Antibody Fv design against a bacterial DUF3850 domain-containing protein

Target sequence: MNHELKIWPQYFARVKDGTKTFEIRNNDRGFQMGDTVLLKEYVPTQVGEPGHYTGEYLARKVGYVYRAEGNSVVFSLMPLDWRVNE

Starting Fv, with heavy (HC) and light (LC) chains each numbered sequentially: VH: QVQLVQSGAEVKKPGASVKVSCKASGYNFDYYDISWVRQAPGQGIEWMGWIYPLFDLKNYAQKVQGRVTMTTDRSTSTAYMDLRSLRSDDTAVYYCARSGDNDNVSRSSSYNMAVWGQGTTVTVSS VL: DVVMTQSPLSLPVTLGQPASISCRSSQSLVLTDGDTSLNWFQQRPGQSPRRLIYKVSNRDSGVPDRFSGSGSGTDFTLKISRVEAEDVGFYYCMQSKGGTHTFGGGTKVEIK

Predicted complex (target, then binder):
Amino acid sequence: MNHELKIWPQYFARVKDGTKTFEIRNNDRGFQMGDTVLLKEYVPTQVGEPGHYTGEYLARKVGYVYRAEGNSVVFSLMPLDWRVNE
Amino acid sequence: QVQLVQSGAEVKKPGASVKVSCKASGYNFDYYDISWVRQAPGQGIEWMGWIYPLFDLKNYAQKVQGRVTMTTDRSTSTAYMDLRSLRSDDTAVYYCARSGDNDNVSRSSSYNMAVWGQGTTVTVSS
Amino acid sequence: DVVMTQSPLSLPVTLGQPASISCRSSQSLVLTDGDTSLNWFQQRPGQSPRRLIYKVSNRDSGVPDRFSGSGSGTDFTLKISRVEAEDVGFYYCMQSKGGTHTFGGGTKVEIK
């Protein structure tokens, strides 16, 4: 399954450089191992400026999924060529 | 050996459409954008848009938006560019190139337009 | 819209002498992670374009070390330290910030 997600610039940069290897999300989409996510860099709405996408994005596979309290999930971000159960 | 092989030359009349194909090999087609660019005779290079096969995402240059449709067939690793309502100033060599540093397996732009197809000449004349 | 401006449009050079090509963008090409989305291409007569340099200064494999890129922000330069006969052709800069690609107008390098 493919998911398109907004991500703020400061977190986008950390996923891109490899220091942020996970996402925390509400499990409203049913994230599962092997799913793909497209993380779209998004500048949130600020006073006098509407939110907008920058046009930059990163694609990752959902790796390990941890179900947290309050219908939250934490999942690891794997490269697209990562194979489940290797 | 990443390779992009395009369909052959086309001669069209104004008002017609053209569909150029670009068959990819030597890599995972789903994971990288394919851009289309064109070069009119004696002119520079104009980017037309890209398509990302995995998500079926598209981004068209404003100049051709409304006249172009980019598609892929993931089962054959083939990208298509369909340009409609042709005019004489659409006469050009059309190239596909693997573009987009999606950083899906690396964090470098080493893939961005490093591999090009051989070009497809489209001539629009009455 | 990012506008890319190259100079000169035509660059006749003496064989074995240096050549320098300028490229300017209408806005900064620096991404949020600090990388700069500027590439250089060579197009020999009758051929597809070939990428020479990515991210300002990184030479592609197989590109001779006489080619070098430099610059920052909005101003960029491609240098050929000693022009050879095989370097004849067109050179283009290209930006890739924000999910679009914009080429400069090109510079024709020729031996005088």
């Amino acid at each position: 399954m493919n998911h398109e997600l907004k991500i703020w610039p400061q977190y986008f940069a950390r996923v891109k450089d490899g220091t942020k290897t996970f996402e925390i999300r509400n499990n409203d989409r049913g994230f599962q191992m092997g799913d793909t996510v497209l993380l779209k860099e998004y500048v949130p709405t600020q006073v006098g400026e509407p939110g907008h996408y920058t046009g930059e994005y990163l694609a990752r596979k959902v790796g390990y999924v941890y179900r947290a309290e309050g219908n939250s999930v934490v999942f690891s971000l794997m490269p697209l060529d990562w194979r489940v159960n290797e | 050996q990443v390779q992009l092989v395009q369909s052959g030359a086309e001669v069209k009349k104004p008002g017609a459409s053209v569909k150029v194909s670009c068959k990819a090999s030597g890599y995972n087609f789903d994971y990288y954008d394919i851009s289309w660019v064109r070069q009119a005779p004696g002119q520079g290079i104009e980017w037309m848009g890209w398509i990302y096969p995995l998500f079926d995402l598209k981004n068209y240059a404003q100049k051709v938006q409304g006249r172009v449709t980019m598609t892929t067939d993931r089962s054959t690793s083939t990208a298509y560019m369909d340009l409609r309502s042709l005019r004489s100033d659409d006469t050009a060599v059309y190239y596909c190139a693997r573009s987009g540093d999606n950083d899906n397996v690396s964090r470098s732009s080493s893939y961005n337009m490093a591999v090009w197809g051989q070009g497809t000449t489209v001539t629009v004349s009455s | 819209d990012v506008v890319m401006t190259q100079s000169p449009l035509s660059l006749p050079v003496t064989l074995g002498q240096p050549a320098s090509i300028s490229c300017r963008s209408s806005q900064s090409l620096v991404l949020t992670d600090g990388d700069t989305s500027l590439n250089w291409f060579q197009q020999r007569p009758g051929q597809s374009p070939r990428r020479l340099i990515y991210k300002v200064s990184n030479r592609d494999s197989g590109v001779p070390d006489r080619f070098s890129g430099s610059g920052s922000g909005t101003d960029f330069t491609l240098k050929i330290s000693r022009v050879e006969a095989e370097d004849v052709g067109f050179y283009y800069c290209m930006q890739s910030k924000g999910g679009t690609h914009t080429f400069g107008g090109g510079t024709k390098v020729e031996i005088k």

All structures and binding effects described here are computed predictions, not measurements.

1. Q: What does HC Y52->F, in CDR-H2, do? A: The variant is expected to be a stronger binder than the start and becomes the baseline. The ring still rests against target Y57 and A59 and now also meets L38. This largely nonpolar strand surface may prefer a ring without a hydroxyl.

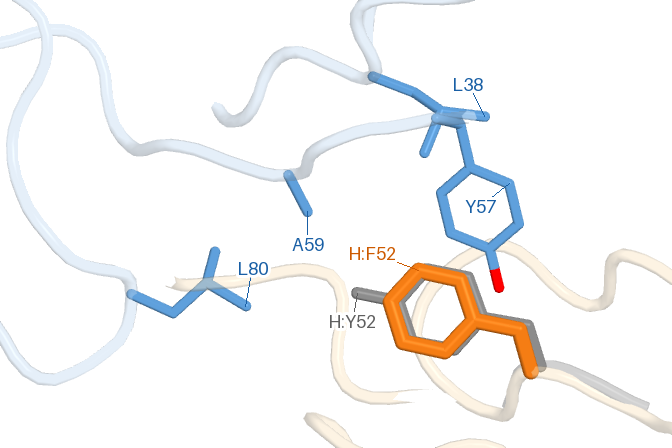
HC Y52->F, with the old side chain gray, the new one orange, and target L38, Y57, A59 and L80 blue. Dashes in these pictures mark polar contacts in a single prediction; the discussion ignores those that don't recur across predictions.

2. Q: How does HC V105->L, in CDR-H3, fare? A: A stronger binder is expected, so the mutation joins the baseline. Valine has no steady contact with the target, whereas leucine lies against target loop residue D81. The extra carbon probably helps span the gap.

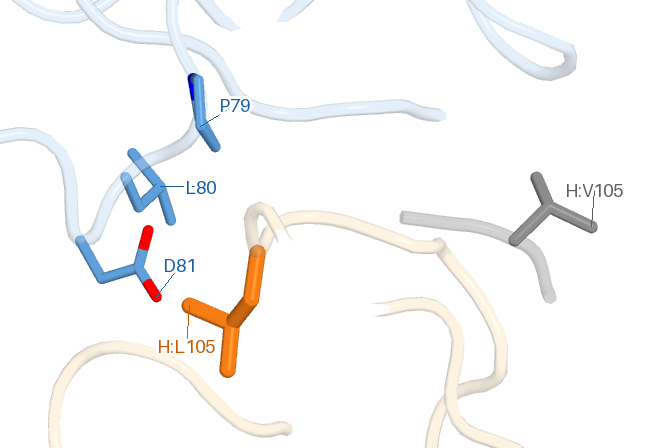
HC V105->L near target P79, L80 and D81, with the old binder overlaid on the new pose.

3. Q: What about HC L105->S at the same position? A: This variant is expected to be a far weaker binder, and leucine stays. Serine loses the contact with target D81, and the binding pose shifts. A small polar side chain seems unable to brace CDR-H3 against the target loop.

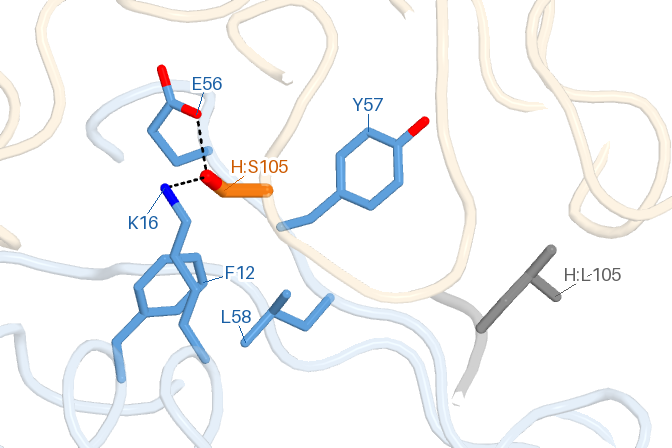
HC L105->S with target F12, K16, E56, Y57 and L58, the old binder overlaid on the new pose.

4. Q: What follows from LC S96->R, in CDR-L3? A: It is expected to give a stronger binder and is carried forward. Serine only grazes target loop residue E56, while arginine forms a salt bridge with it. Greater reach and a complementary charge likely explain the gain.

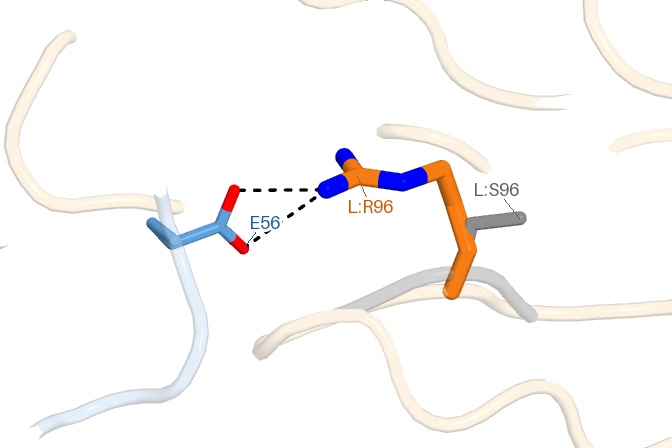
LC S96->R beside target E56.

5. Q: How does LC T32->I, in CDR-L1, compare with the baseline? A: Binding is expected to be about the same, and threonine stays. Isoleucine still touches target P9 but cannot hydrogen-bond to E41. Elsewhere, HC L54 gains contact with target T36, while LC K55 comes near the like-charged target K16. These effects may roughly cancel.

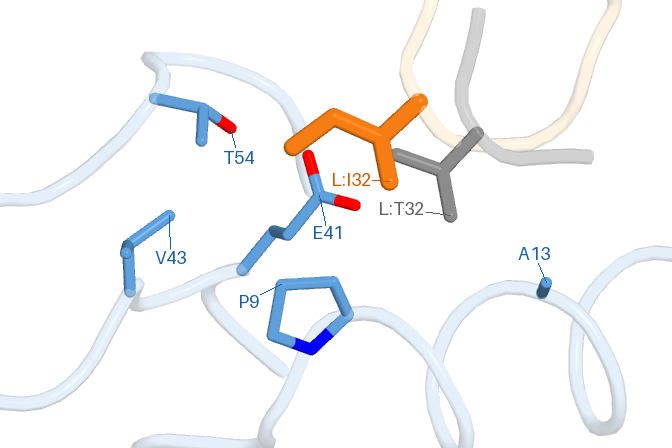
LC T32->I among target P9, A13, E41, V43 and T54.

6. Q: What is the effect of HC W50->L, in CDR-H2? A: An equally strong binder, more or less, is expected, so the baseline stands. Tryptophan rests against target Y57, which leucine only brushes, and HC L57 loses touch with target L38. The contacts do not explain why these losses cost so little.

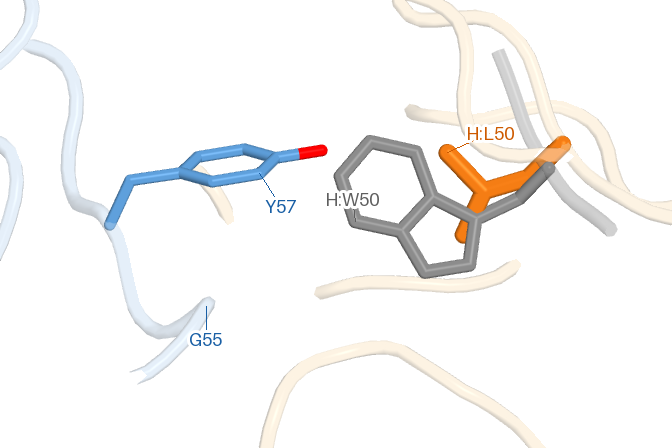
HC W50->L near target G55 and Y57.

7. Q: How does HC F55->I, also in CDR-H2, turn out? A: A much weaker binder is expected, and the mutation is dropped. Phenylalanine covers target strand residues N2, E4, T36, V37 and L38, of which isoleucine keeps only N2 and L38. HC F52 also loses target L38, and the HC L54 backbone loses its hydrogen bond to target N2. The broad, flat ring appears to seat the surrounding loop.

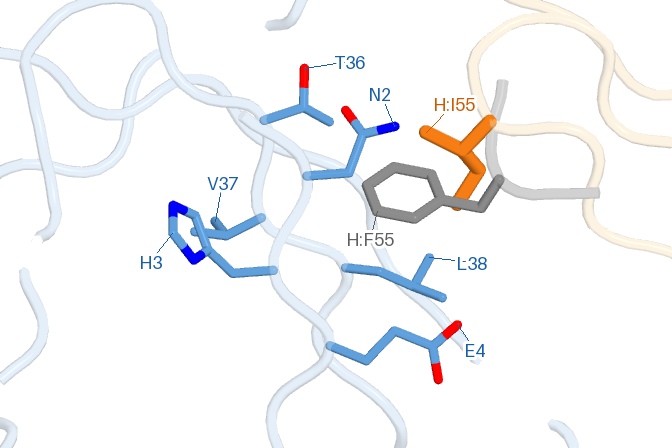
HC F55->I with target N2, H3, E4, T36, V37 and L38.

8. Q: What happens when HC F52->Y restores the starting residue? A: The variant is expected to be a weaker binder, so phenylalanine remains. Both rings touch target L38, Y57 and A59 here, although HC L57 loses its contact with L38. The ring's own contacts therefore do not explain the preference, which may reflect the cost of burying a hydroxyl.

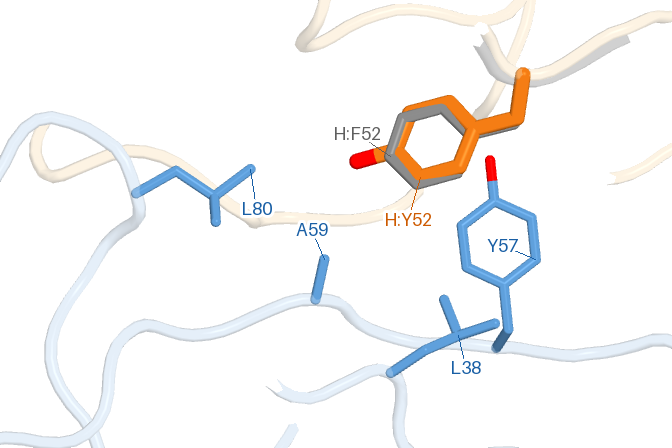
HC F52->Y beside target L38, Y57, A59 and L80.

9. Q: What does the charge reversal HC D103->R do in CDR-H3? A: It is expected to yield a weaker binder and is not kept. A backbone hydrogen bond to target R60 gives way to one with the L80 backbone, plus contact with D81. Meanwhile, HC Y31 loses its hydrogen bond to the target L80 backbone, and HC N104 loses both its hydrogen bond and its packing with target A59. Disturbing these neighbors probably outweighs the new contacts.

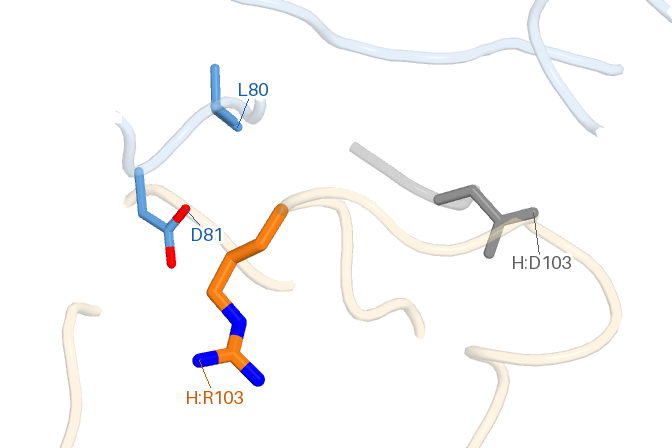
HC D103->R near target L80 and D81, with the old binder overlaid on the new pose.

10. Q: And HC N102->V, one residue earlier? A: Weaker binding is expected, leaving the baseline unchanged. Asparagine lies against target Y57 and hydrogen-bonds to its backbone. Valine makes no lasting contact, and HC L57 parts from target L38. The target backbone here seems to favor a polar partner.

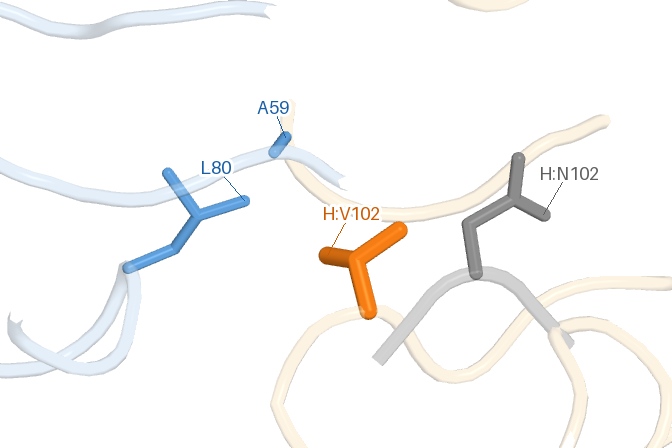
HC N102->V with target A59 and L80, the old binder overlaid on the new pose.

11. Q: What comes of adding a hydroxyl in CDR-H2 with HC F55->Y? A: The result is expected to be a far weaker binder, and phenylalanine stays. No reliable pose emerges, so the new contacts are unknown. Possibly the site formed by target N2, E4 and T36 to L38 cannot accommodate the hydroxyl.

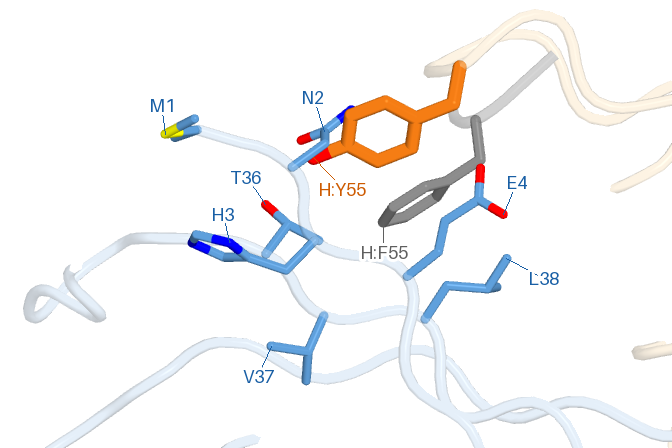
HC F55->Y overlaid on the baseline pose, near target M1 to E4 and T36 to L38.

12. Q: How does HC L105->I, in CDR-H3, compare? A: It is expected to be a comparable binder, and leucine is retained. In the current baseline, leucine touches target L80 and D81, while isoleucine touches only D81. Enough aliphatic bulk to reach that aspartate may matter more than where the side chain branches.

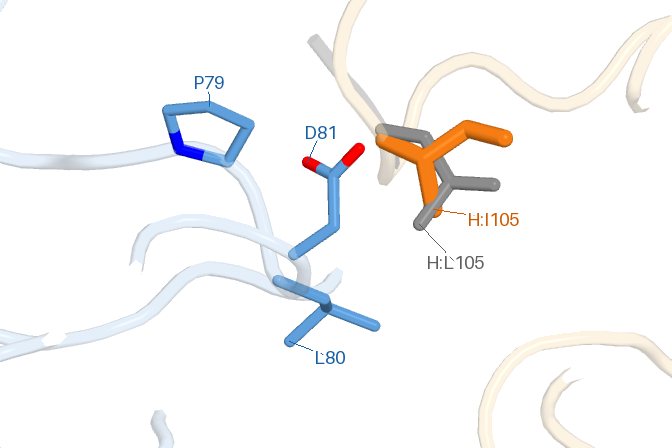
HC L105->I beside target P79, L80 and D81.

13. Q: What does removing a methyl group with LC T32->S do in CDR-L1? A: Little change in binding is expected, so the baseline holds. Serine keeps the hydrogen bond to target E41 but gives up contact with P9, the reverse of isoleucine. Neither interaction appears essential by itself.

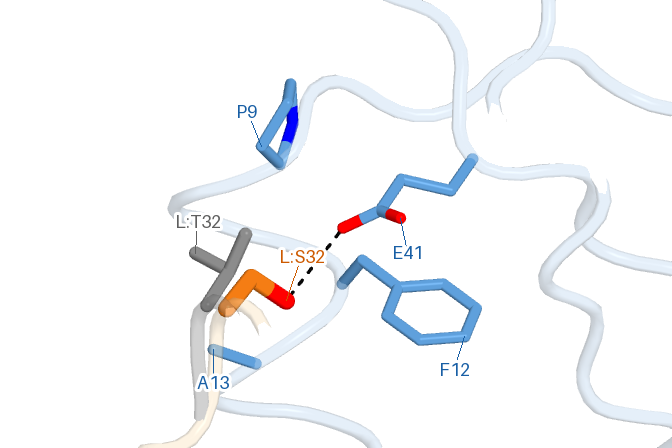
LC T32->S among target P9, F12, A13 and E41.

14. Q: How does HC D33->Y, in CDR-H1, fare? A: This variant is expected to be a weaker binder and is set aside. Aspartate sits against target Y57 and hydrogen-bonds to it, whereas tyrosine hardly touches it. HC L54 gains target T36, but HC F52 loses target L38 and Y57, and HC L57 also loses L38. The bulky ring probably unsettles CDR-H2.

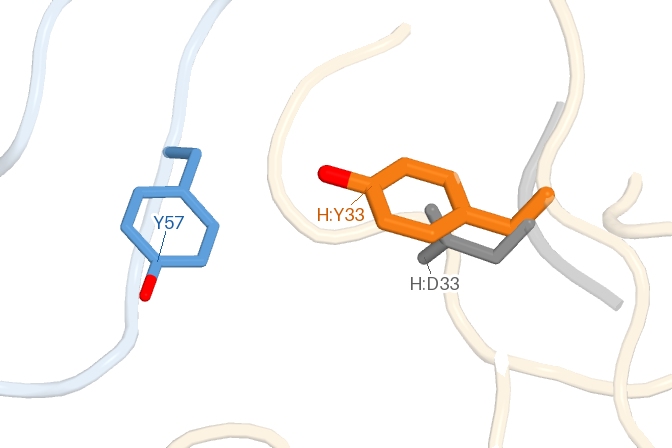
HC D33->Y next to target Y57.

15. Q: What is the effect of LC D35->H, in CDR-L1? A: A similarly strong binder is expected, and aspartate stays. Its salt bridge to target helix residue K16 disappears, and histidine makes no stable contact in its place. LC D33 also pairs with that lysine, which may cushion the loss.

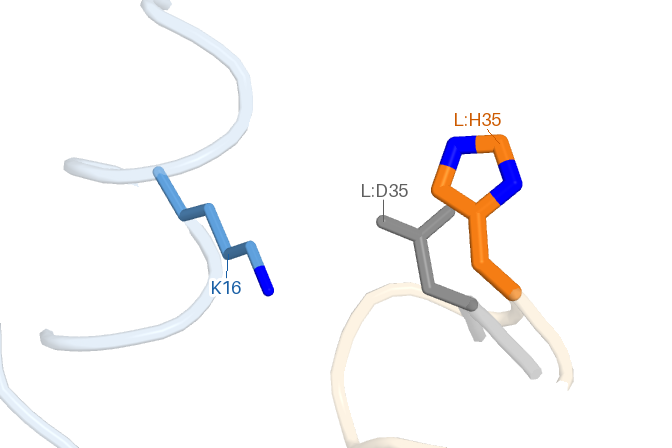
LC D35->H near target K16.

The best design combines HC Y52->F, HC V105->L and LC S96->R. It is expected to be a far stronger binder than the start, and its interface is predicted with confidence.

Final sequence: VH: QVQLVQSGAEVKKPGASVKVSCKASGYNFDYYDISWVRQAPGQGIEWMGWIFPLFDLKNYAQKVQGRVTMTTDRSTSTAYMDLRSLRSDDTAVYYCARSGDNDNLSRSSSYNMAVWGQGTTVTVSS VL: DVVMTQSPLSLPVTLGQPASISCRSSQSLVLTDGDTSLNWFQQRPGQSPRRLIYKVSNRDSGVPDRFSGSGSGTDFTLKISRVEAEDVGFYYCMQRKGGTHTFGGGTKVEIK

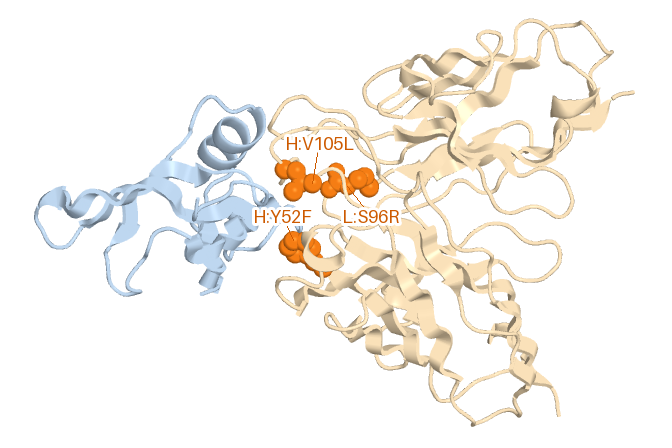
The final complex, with the target pale blue, the binder pale orange and the mutated side chains as orange spheres.

Against this target, the predictions favor phenylalanine at HC 52 and HC 55, covering the strands around target L38, Y57 and N2. They also favor leucine or isoleucine at HC 105 against target D81, arginine at LC 96 opposite target E56, and compact hydrogen-bonding residues, HC D33 and N102, at target Y57. HC 50, LC 32 and LC 35 tolerate the mutations tried.

The predictions argue most strongly against isoleucine or tyrosine at HC 55 and serine at HC 105. They also disfavor tyrosine at HC 33 or HC 52, valine at HC 102 and arginine at HC 103.